The starting design is a nanobody against a DUF6869 domain-containing protein from Caulobacteraceae. Every structure and binding outcome here comes from computational prediction, not measurement.

Target: MQTHHAHSNEEISRSWIAHYVRMGRPSSAAEIKAHDDDPDWWAVRTLMELDRQDPARALDITFLIAKGSDDAWVVENLGAGPLEDLIDGDPTLLDAIALETASNPRLKEALQSVWQGEMSDDTWARLRRIAGS

Starting nanobody: QVQLQESGGGLVQAGGSLRLSCAASGITFSFKSAAWYRQTPGKQRERIAIIKISGRTRYVDSVKGRFTISRDDAKNTMYLQMNSLIPEDTAVYYCNLYAFASGGTVGFWGRGTQVTVSS

Modelled complex:
């Protein structure tokens, strides 16, 4: 599949946002199954694949998502999803994240939804300082 | 129709191991988040392990280092490897399938499988 080369960062970010805005916070099991039929699901899949294959690009897309939406469900899933995965995979990405939060308040807010998971205590402490907690 | 079926529970001595399986039909684990929960009588279900759509995992402290969640997308099956079992792990274990990075109780559930750890 060549979706990574066919779409711009802006296209991916817009469709990622649209997916979560449209689906919203689920209230039933049927809504979980409907995610697979959403026309913007490709963007969620693409960002997840980029996290592993091109983390610098994936990080740039997370910055665009945070600038493109103040929807709470979008921000929560940005933090608990791709941001957490990127930081866990490469803690040095916190350097770029820290710089970006100065001009990107939704990115800083999204960090509140990140769990420590398998992050070292040092990485976790640094993340918490960047998030302002 | 969506079905999740747990298996692998049973009676085990303290210090022993069990491997639980959750096979799905009518929906795939691919590109879904999944979790194991457990419940003792009279208490709320407790989420103990998550595997995210990315494949990354989270655990509650009481099982961290002893339990491992994994999945095999080709077999459409999720697993929970449980080592160093203690009597406090006695519970009905449920698998749960959901689609969001931020987990929750909404989604599909299995029927549960009993794990009993004897002292």

Numbering runs sequentially along each chain. The nanobody lies across a largely helical surface. In CDR1, F31 rests against target W41, and K32 pairs with target D36. CDR2 brings K52, R56 and R58 to the target's acidic E84, D85 and D88, beside contacts with target M48 and W115. CDR3 covers target P26 to A29 and reaches target W73 to A80. Each mutant is built on and compared with the reference, the best design so far.

## Mutant 1: S54Q, F108Y

S54Q with F108Y probably impairs binding. In the reference, S54 touches target M48 and hydrogen-bonds to target D85, while F108 rests on target A29. Both replacements are larger, but the mutant cannot be placed reliably, so the cause is unclear.

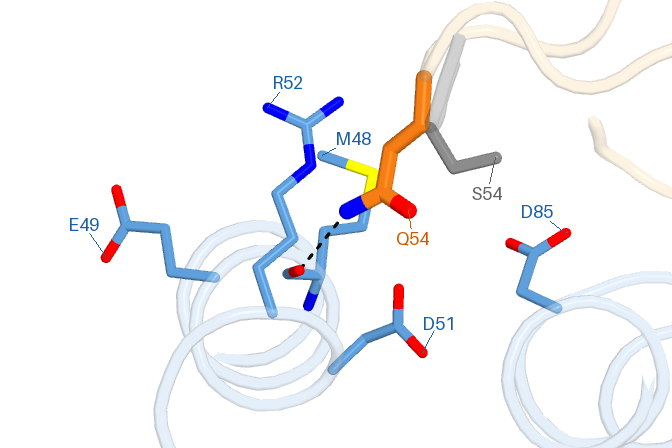
S54Q near target M48, R52 and D85, with the old side chain gray, the new one orange and target residues blue. Here and below, any dashes link polar atoms that lie close in one sampled model; only those that persist from model to model count as bonds in the text.

## Mutant 2: Y98L

Y98L may make the nanobody a less potent binder. Y98 only grazes target I32, and leucine makes no lasting contact. The backbone hydrogen bond from binder G26 to target K33 also disappears, suggesting that the tyrosine helps position the loops.

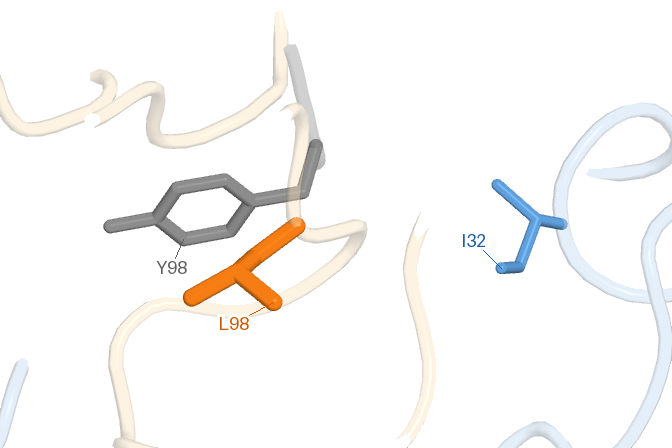
Y98L near target I32.

## Mutant 3: R58N

With R58N, the nanobody is predicted to bind less strongly. Arginine forms a salt bridge with target E84 and lies against target W115. The short, neutral asparagine touches only target G117, so this site appears to need reach and positive charge.

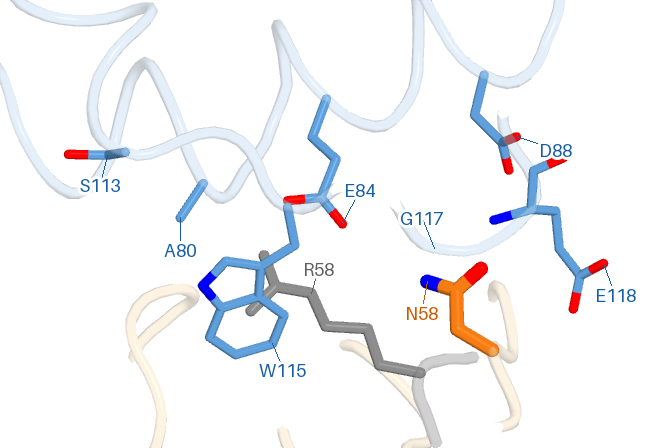
R58N with target E84, W115 and G117.

## Mutant 4: S54K, T57V

One would expect the S54K, T57V mutant to bind far more weakly. T57 only brushes target E118, while lysine replaces the serine bonded to target D85. A nearby acid evidently does not guarantee a gain from lysine, though without a reliable pose neither mutation can be blamed.

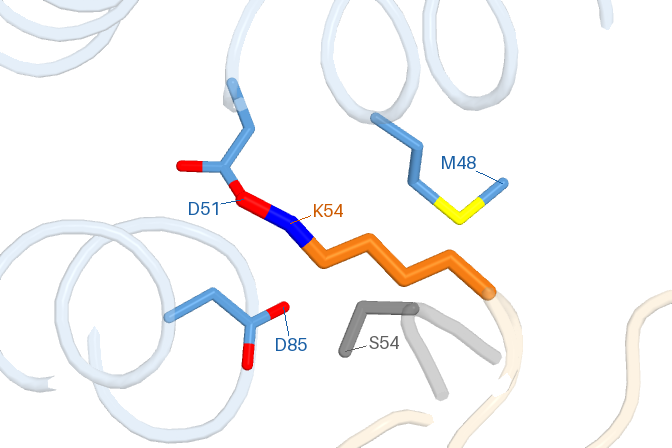
S54K near target M48, D51 and D85.

## Mutant 5: A101W, V106Y, G107E

Together, A101W, V106Y and G107E probably weaken binding. W101 meets target W73 but gives up alanine's backbone hydrogen bond to target N77 and its contact with target A80. Y106 trades target P26 for I32, and E107 finds no partner. The added bulk may unseat CDR3.

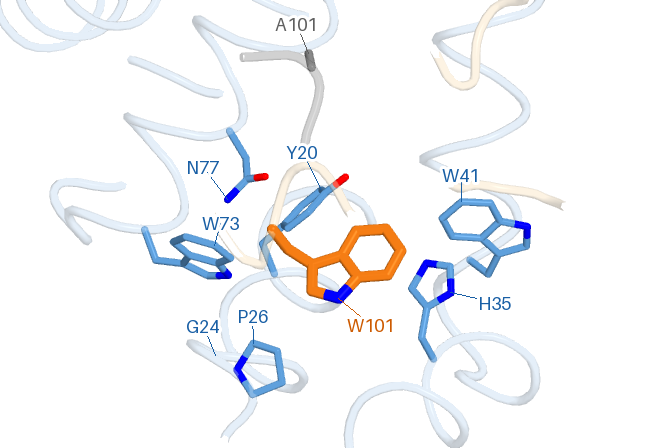
A101W near target H35, W73 and N77, with the old binder laid onto the new pose.

## Mutant 6: K32R

K32R may lower the nanobody's potency. Arginine keeps the salt bridge to target D36, but binder G26 and A101 lose their backbone hydrogen bonds, and F100 leaves target Y20. Even with charge conserved, the larger group seems to shift the fit.

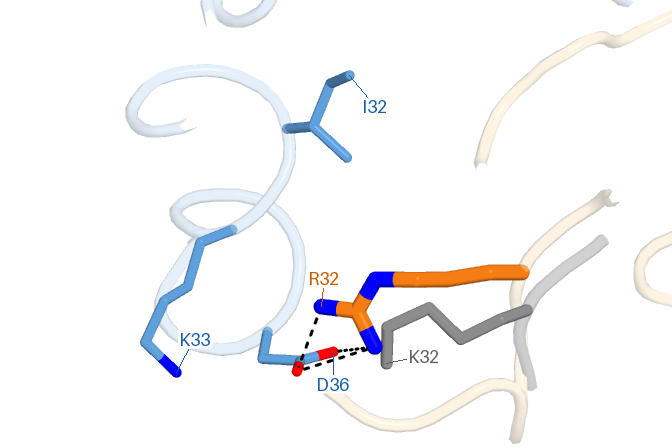
K32R beside target I32, K33 and D36.

## Mutant 7: S54N, G103P

Given S54N and G103P, the nanobody is predicted to bind more strongly. N54 retains serine's contacts with target M48 and D85 and adds a backbone hydrogen bond to target R52. P103, like the glycine, makes no steady contact but could stiffen CDR3. Binder F31 gains a backbone bond to target H35, while K32 loses its salt bridge. Either mutation could be responsible, and both enter the reference.

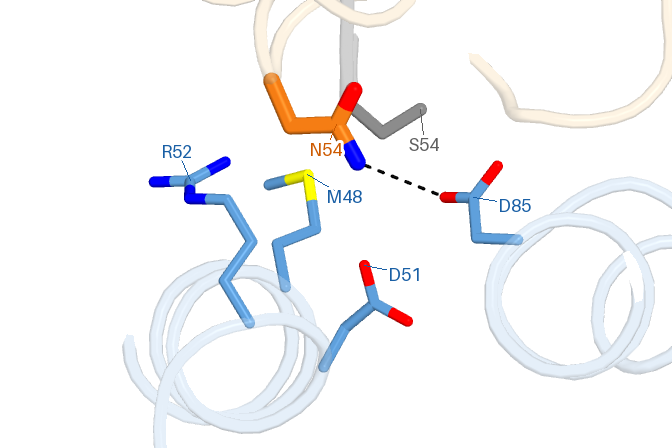
S54N with target M48, R52 and D85.

## Mutant 8: F108W

One would expect the F108W mutant to bind more tightly. Tryptophan touches the same target residues that phenylalanine does in the reference, A29, I32 and K33, and binder F100 now reaches target I32 too. The broader ring plausibly covers this patch more fully. F108W is carried forward.

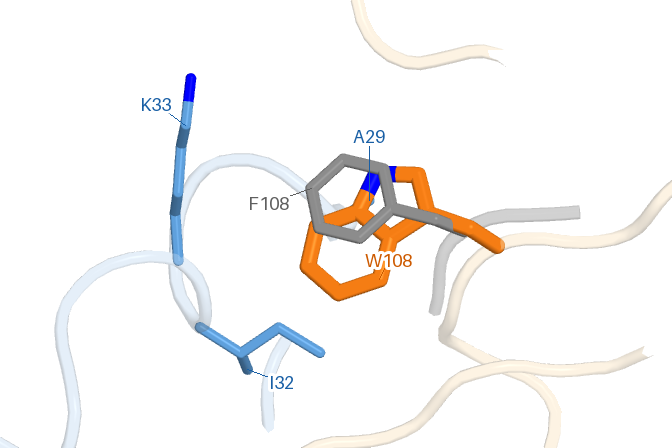
F108W against target A29, I32 and K33.

## Mutant 9: K32R, S102V

K32R with S102V probably impairs binding severely. R32 restores the salt bridge to target D36, but binder F31 slips off target D36 and W41. V102 stays against target W73 and E76, yet lacks the hydroxyl with which serine bonds to E76. Both changes may contribute.

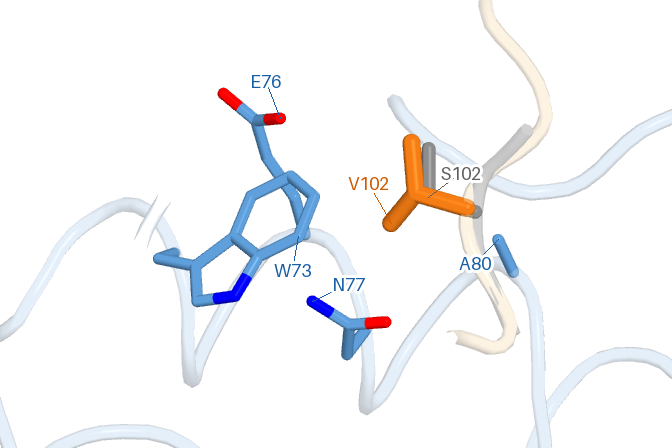
S102V beside target W73, E76 and N77.

## Mutant 10: I27E

I27E may leave the nanobody much less potent. Isoleucine just skims target K33, and glutamate skims target A29 instead, forming no salt bridge. Binder G26, F31 and R56 lose contacts with target K33, W41 and D88, respectively, so the effect looks indirect, perhaps through the shape of CDR1.

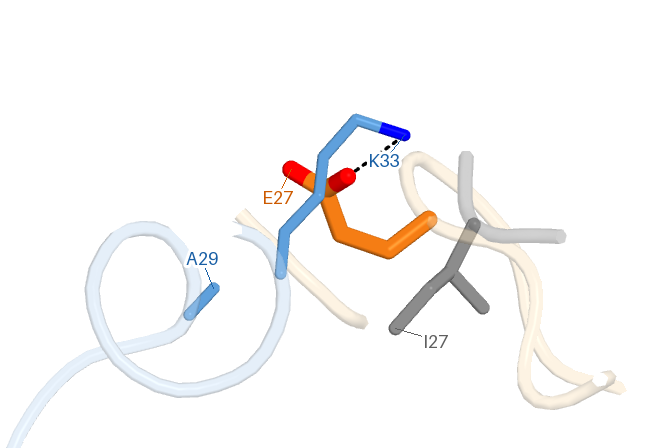
I27E near target A29 and K33.

## Mutant 11: F31Y, I53D, S102V

Carrying F31Y, I53D and S102V, the nanobody is predicted to bind far less strongly. Y31 keeps target W41 but loses the backbone bond to target H35, and V102 again forfeits the bond to target E76. I53 nestles against target W41 and M48, whereas aspartate hardly reaches M48. A charge likely suits that nonpolar patch poorly.

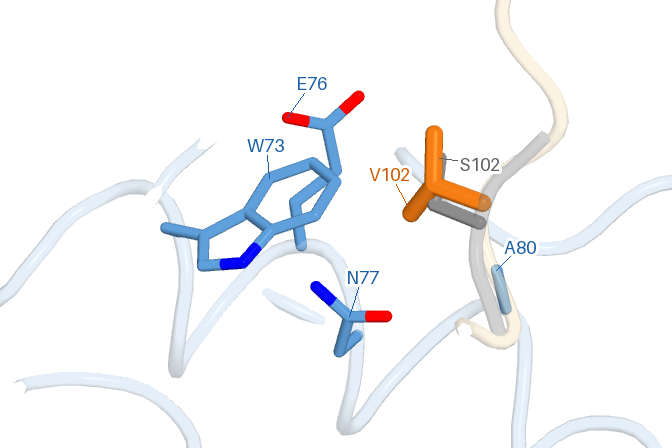
S102V with target W73, E76, N77 and A80.

## Mutant 12: F31Y, K32R, V106L

One would expect the F31Y, K32R, V106L mutant to bind much more weakly. Y31 moves from target H35 and D36 toward R45 and M48, and R32 forms no salt bridge. L106 keeps target S28 but loses P26 and S27. Individually modest changes may add up to a poor fit.

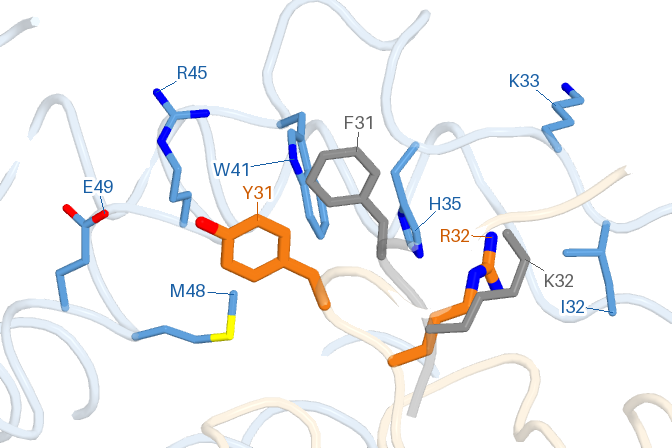
F31Y and K32R near target H35, W41, R45 and M48.

## Mutant 13: I27P, Y59R, F100Q

Together, I27P, Y59R and F100Q probably improve binding. R59 keeps tyrosine's backbone pairing with target E118 and adds a salt bridge to it. P27 gives up a marginal contact. Q100 retains target M23 and W73 but releases Y20, P26, I32 and H35. The pose shifts, bringing binder K32 against target W41 and V60 against target W115. The new salt bridge is a plausible contributor, though no mutation is isolated. All three join the reference.

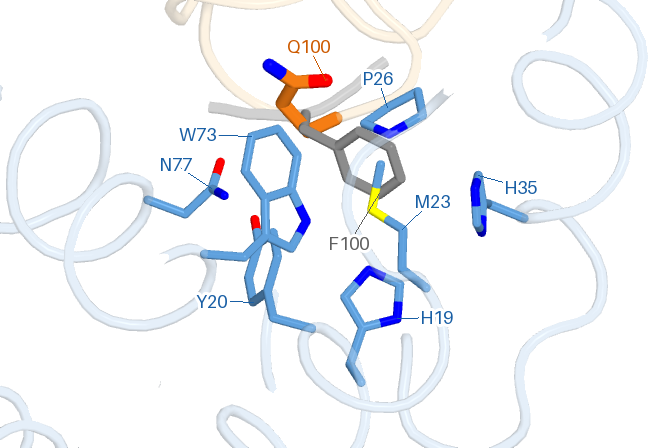
F100Q among target Y20, M23, H35 and W73.

## Mutant 14: S30G, K32A

S30G with K32A may sharply reduce potency. In the shifted pose, S30 hydrogen-bonds to target D36, while K32 pairs with that acid and leans on target W41. Glycine and alanine make no steady contacts, which likely costs CDR1 its anchor.

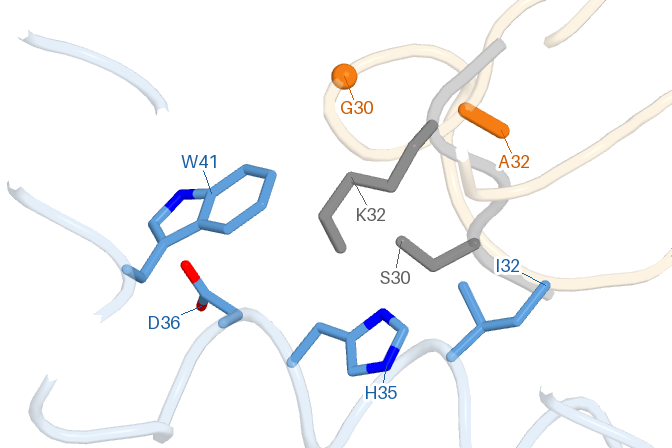
S30G and K32A near target D36 and W41.

## Mutant 15: R58H, A101W, T105R

With R58H, A101W and T105R, binding is predicted to be far weaker. H58 loses arginine's salt bridges to target E84 and D88 and its bonds to the target backbone at W115 and Q116. R105 pairs with target E76 but puts positive charge near target R25, to which threonine hydrogen-bonds. W101 gains contacts with target V44, G81, P82 and D85, apparently without compensating.

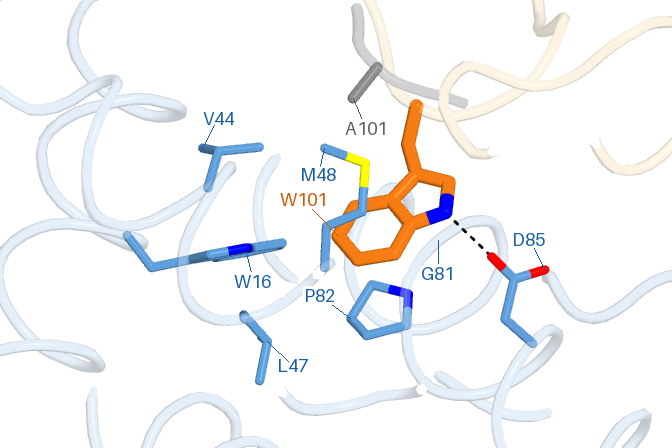
A101W among target V44, M48, P82 and D85.

## Mutant 16: S30I, K52G

One would expect the S30I, K52G mutant to bind far more weakly. Isoleucine cannot supply serine's hydrogen bond to target D36. Glycine removes the lysine that bridges target E84 and D85 and bonds to the backbone of target A80. No reliable pose emerges, so these losses are only a likely explanation.

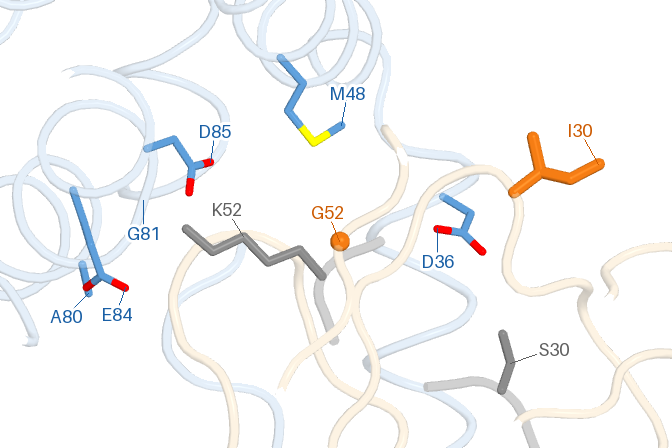
S30I and K52G with target D36, A80, E84 and D85.

## Mutant 17: S30D, R56Q, A99L

Together, S30D, R56Q and A99L probably weaken binding greatly. D30 replaces the hydrogen bond to target D36 with a like charge beside it. Q56 escapes arginine's closeness to target R52 but surrenders salt bridges to target D51 and D85. L99 trades target P26 for H35. Poorer charge matching is a reasonable explanation.

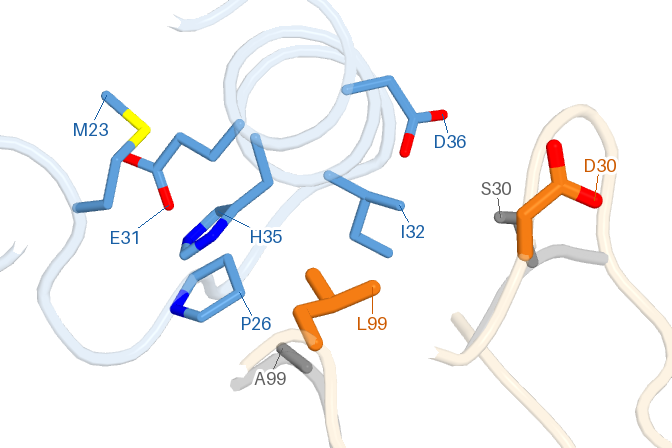
S30D and A99L near target P26, I32, H35 and D36.

## What the predictions favor

The best design is mutant 13, which carries I27P, S54N, Y59R, F100Q, G103P and F108W. It has a confidently modelled interface and is predicted to bind far better than the start.

Final nanobody: QVQLQESGGGLVQAGGSLRLSCAASGPTFSFKSAAWYRQTPGKQRERIAIIKINGRTRRVDSVKGRFTISRDDAKNTMYLQMNSLIPEDTAVYYCNLYAQASPGTVGWWGRGTQVTVSS

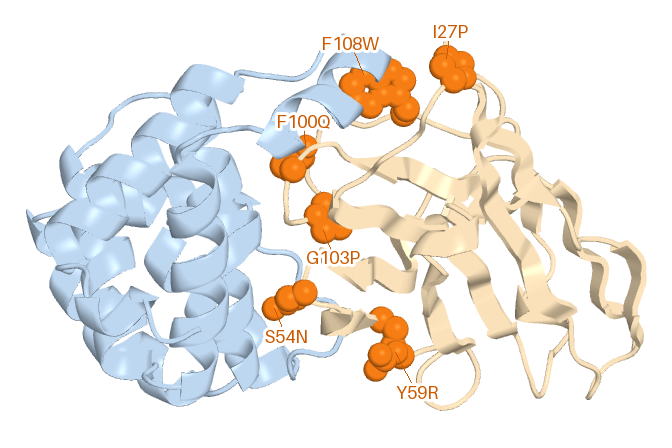
The final complex, with the target pale blue, the binder pale orange and side chains that differ from the start as orange spheres.

The predictions favor long, positive side chains at binder positions 52, 56, 58 and 59, facing target D51, E84, D85, D88 and E118. The evidence is clearest for R58, since the others change only in combinations. Target D36 is best served by serine at binder position 30 and lysine at 32. Nonpolar surfaces suit I53 against target W41 and M48, and W108 over target A29 and I32. Compact polar residues fit at binder positions 54 and 105, near target M48 and E76.

The predictions argue against shortening the basic side chains, putting acids at binder positions 27, 30 or 53, and adding bulk at 101 or 106, although most of these are tested in combination. They also discourage K32R and Y98L, each of which looks mild but disturbs contacts elsewhere.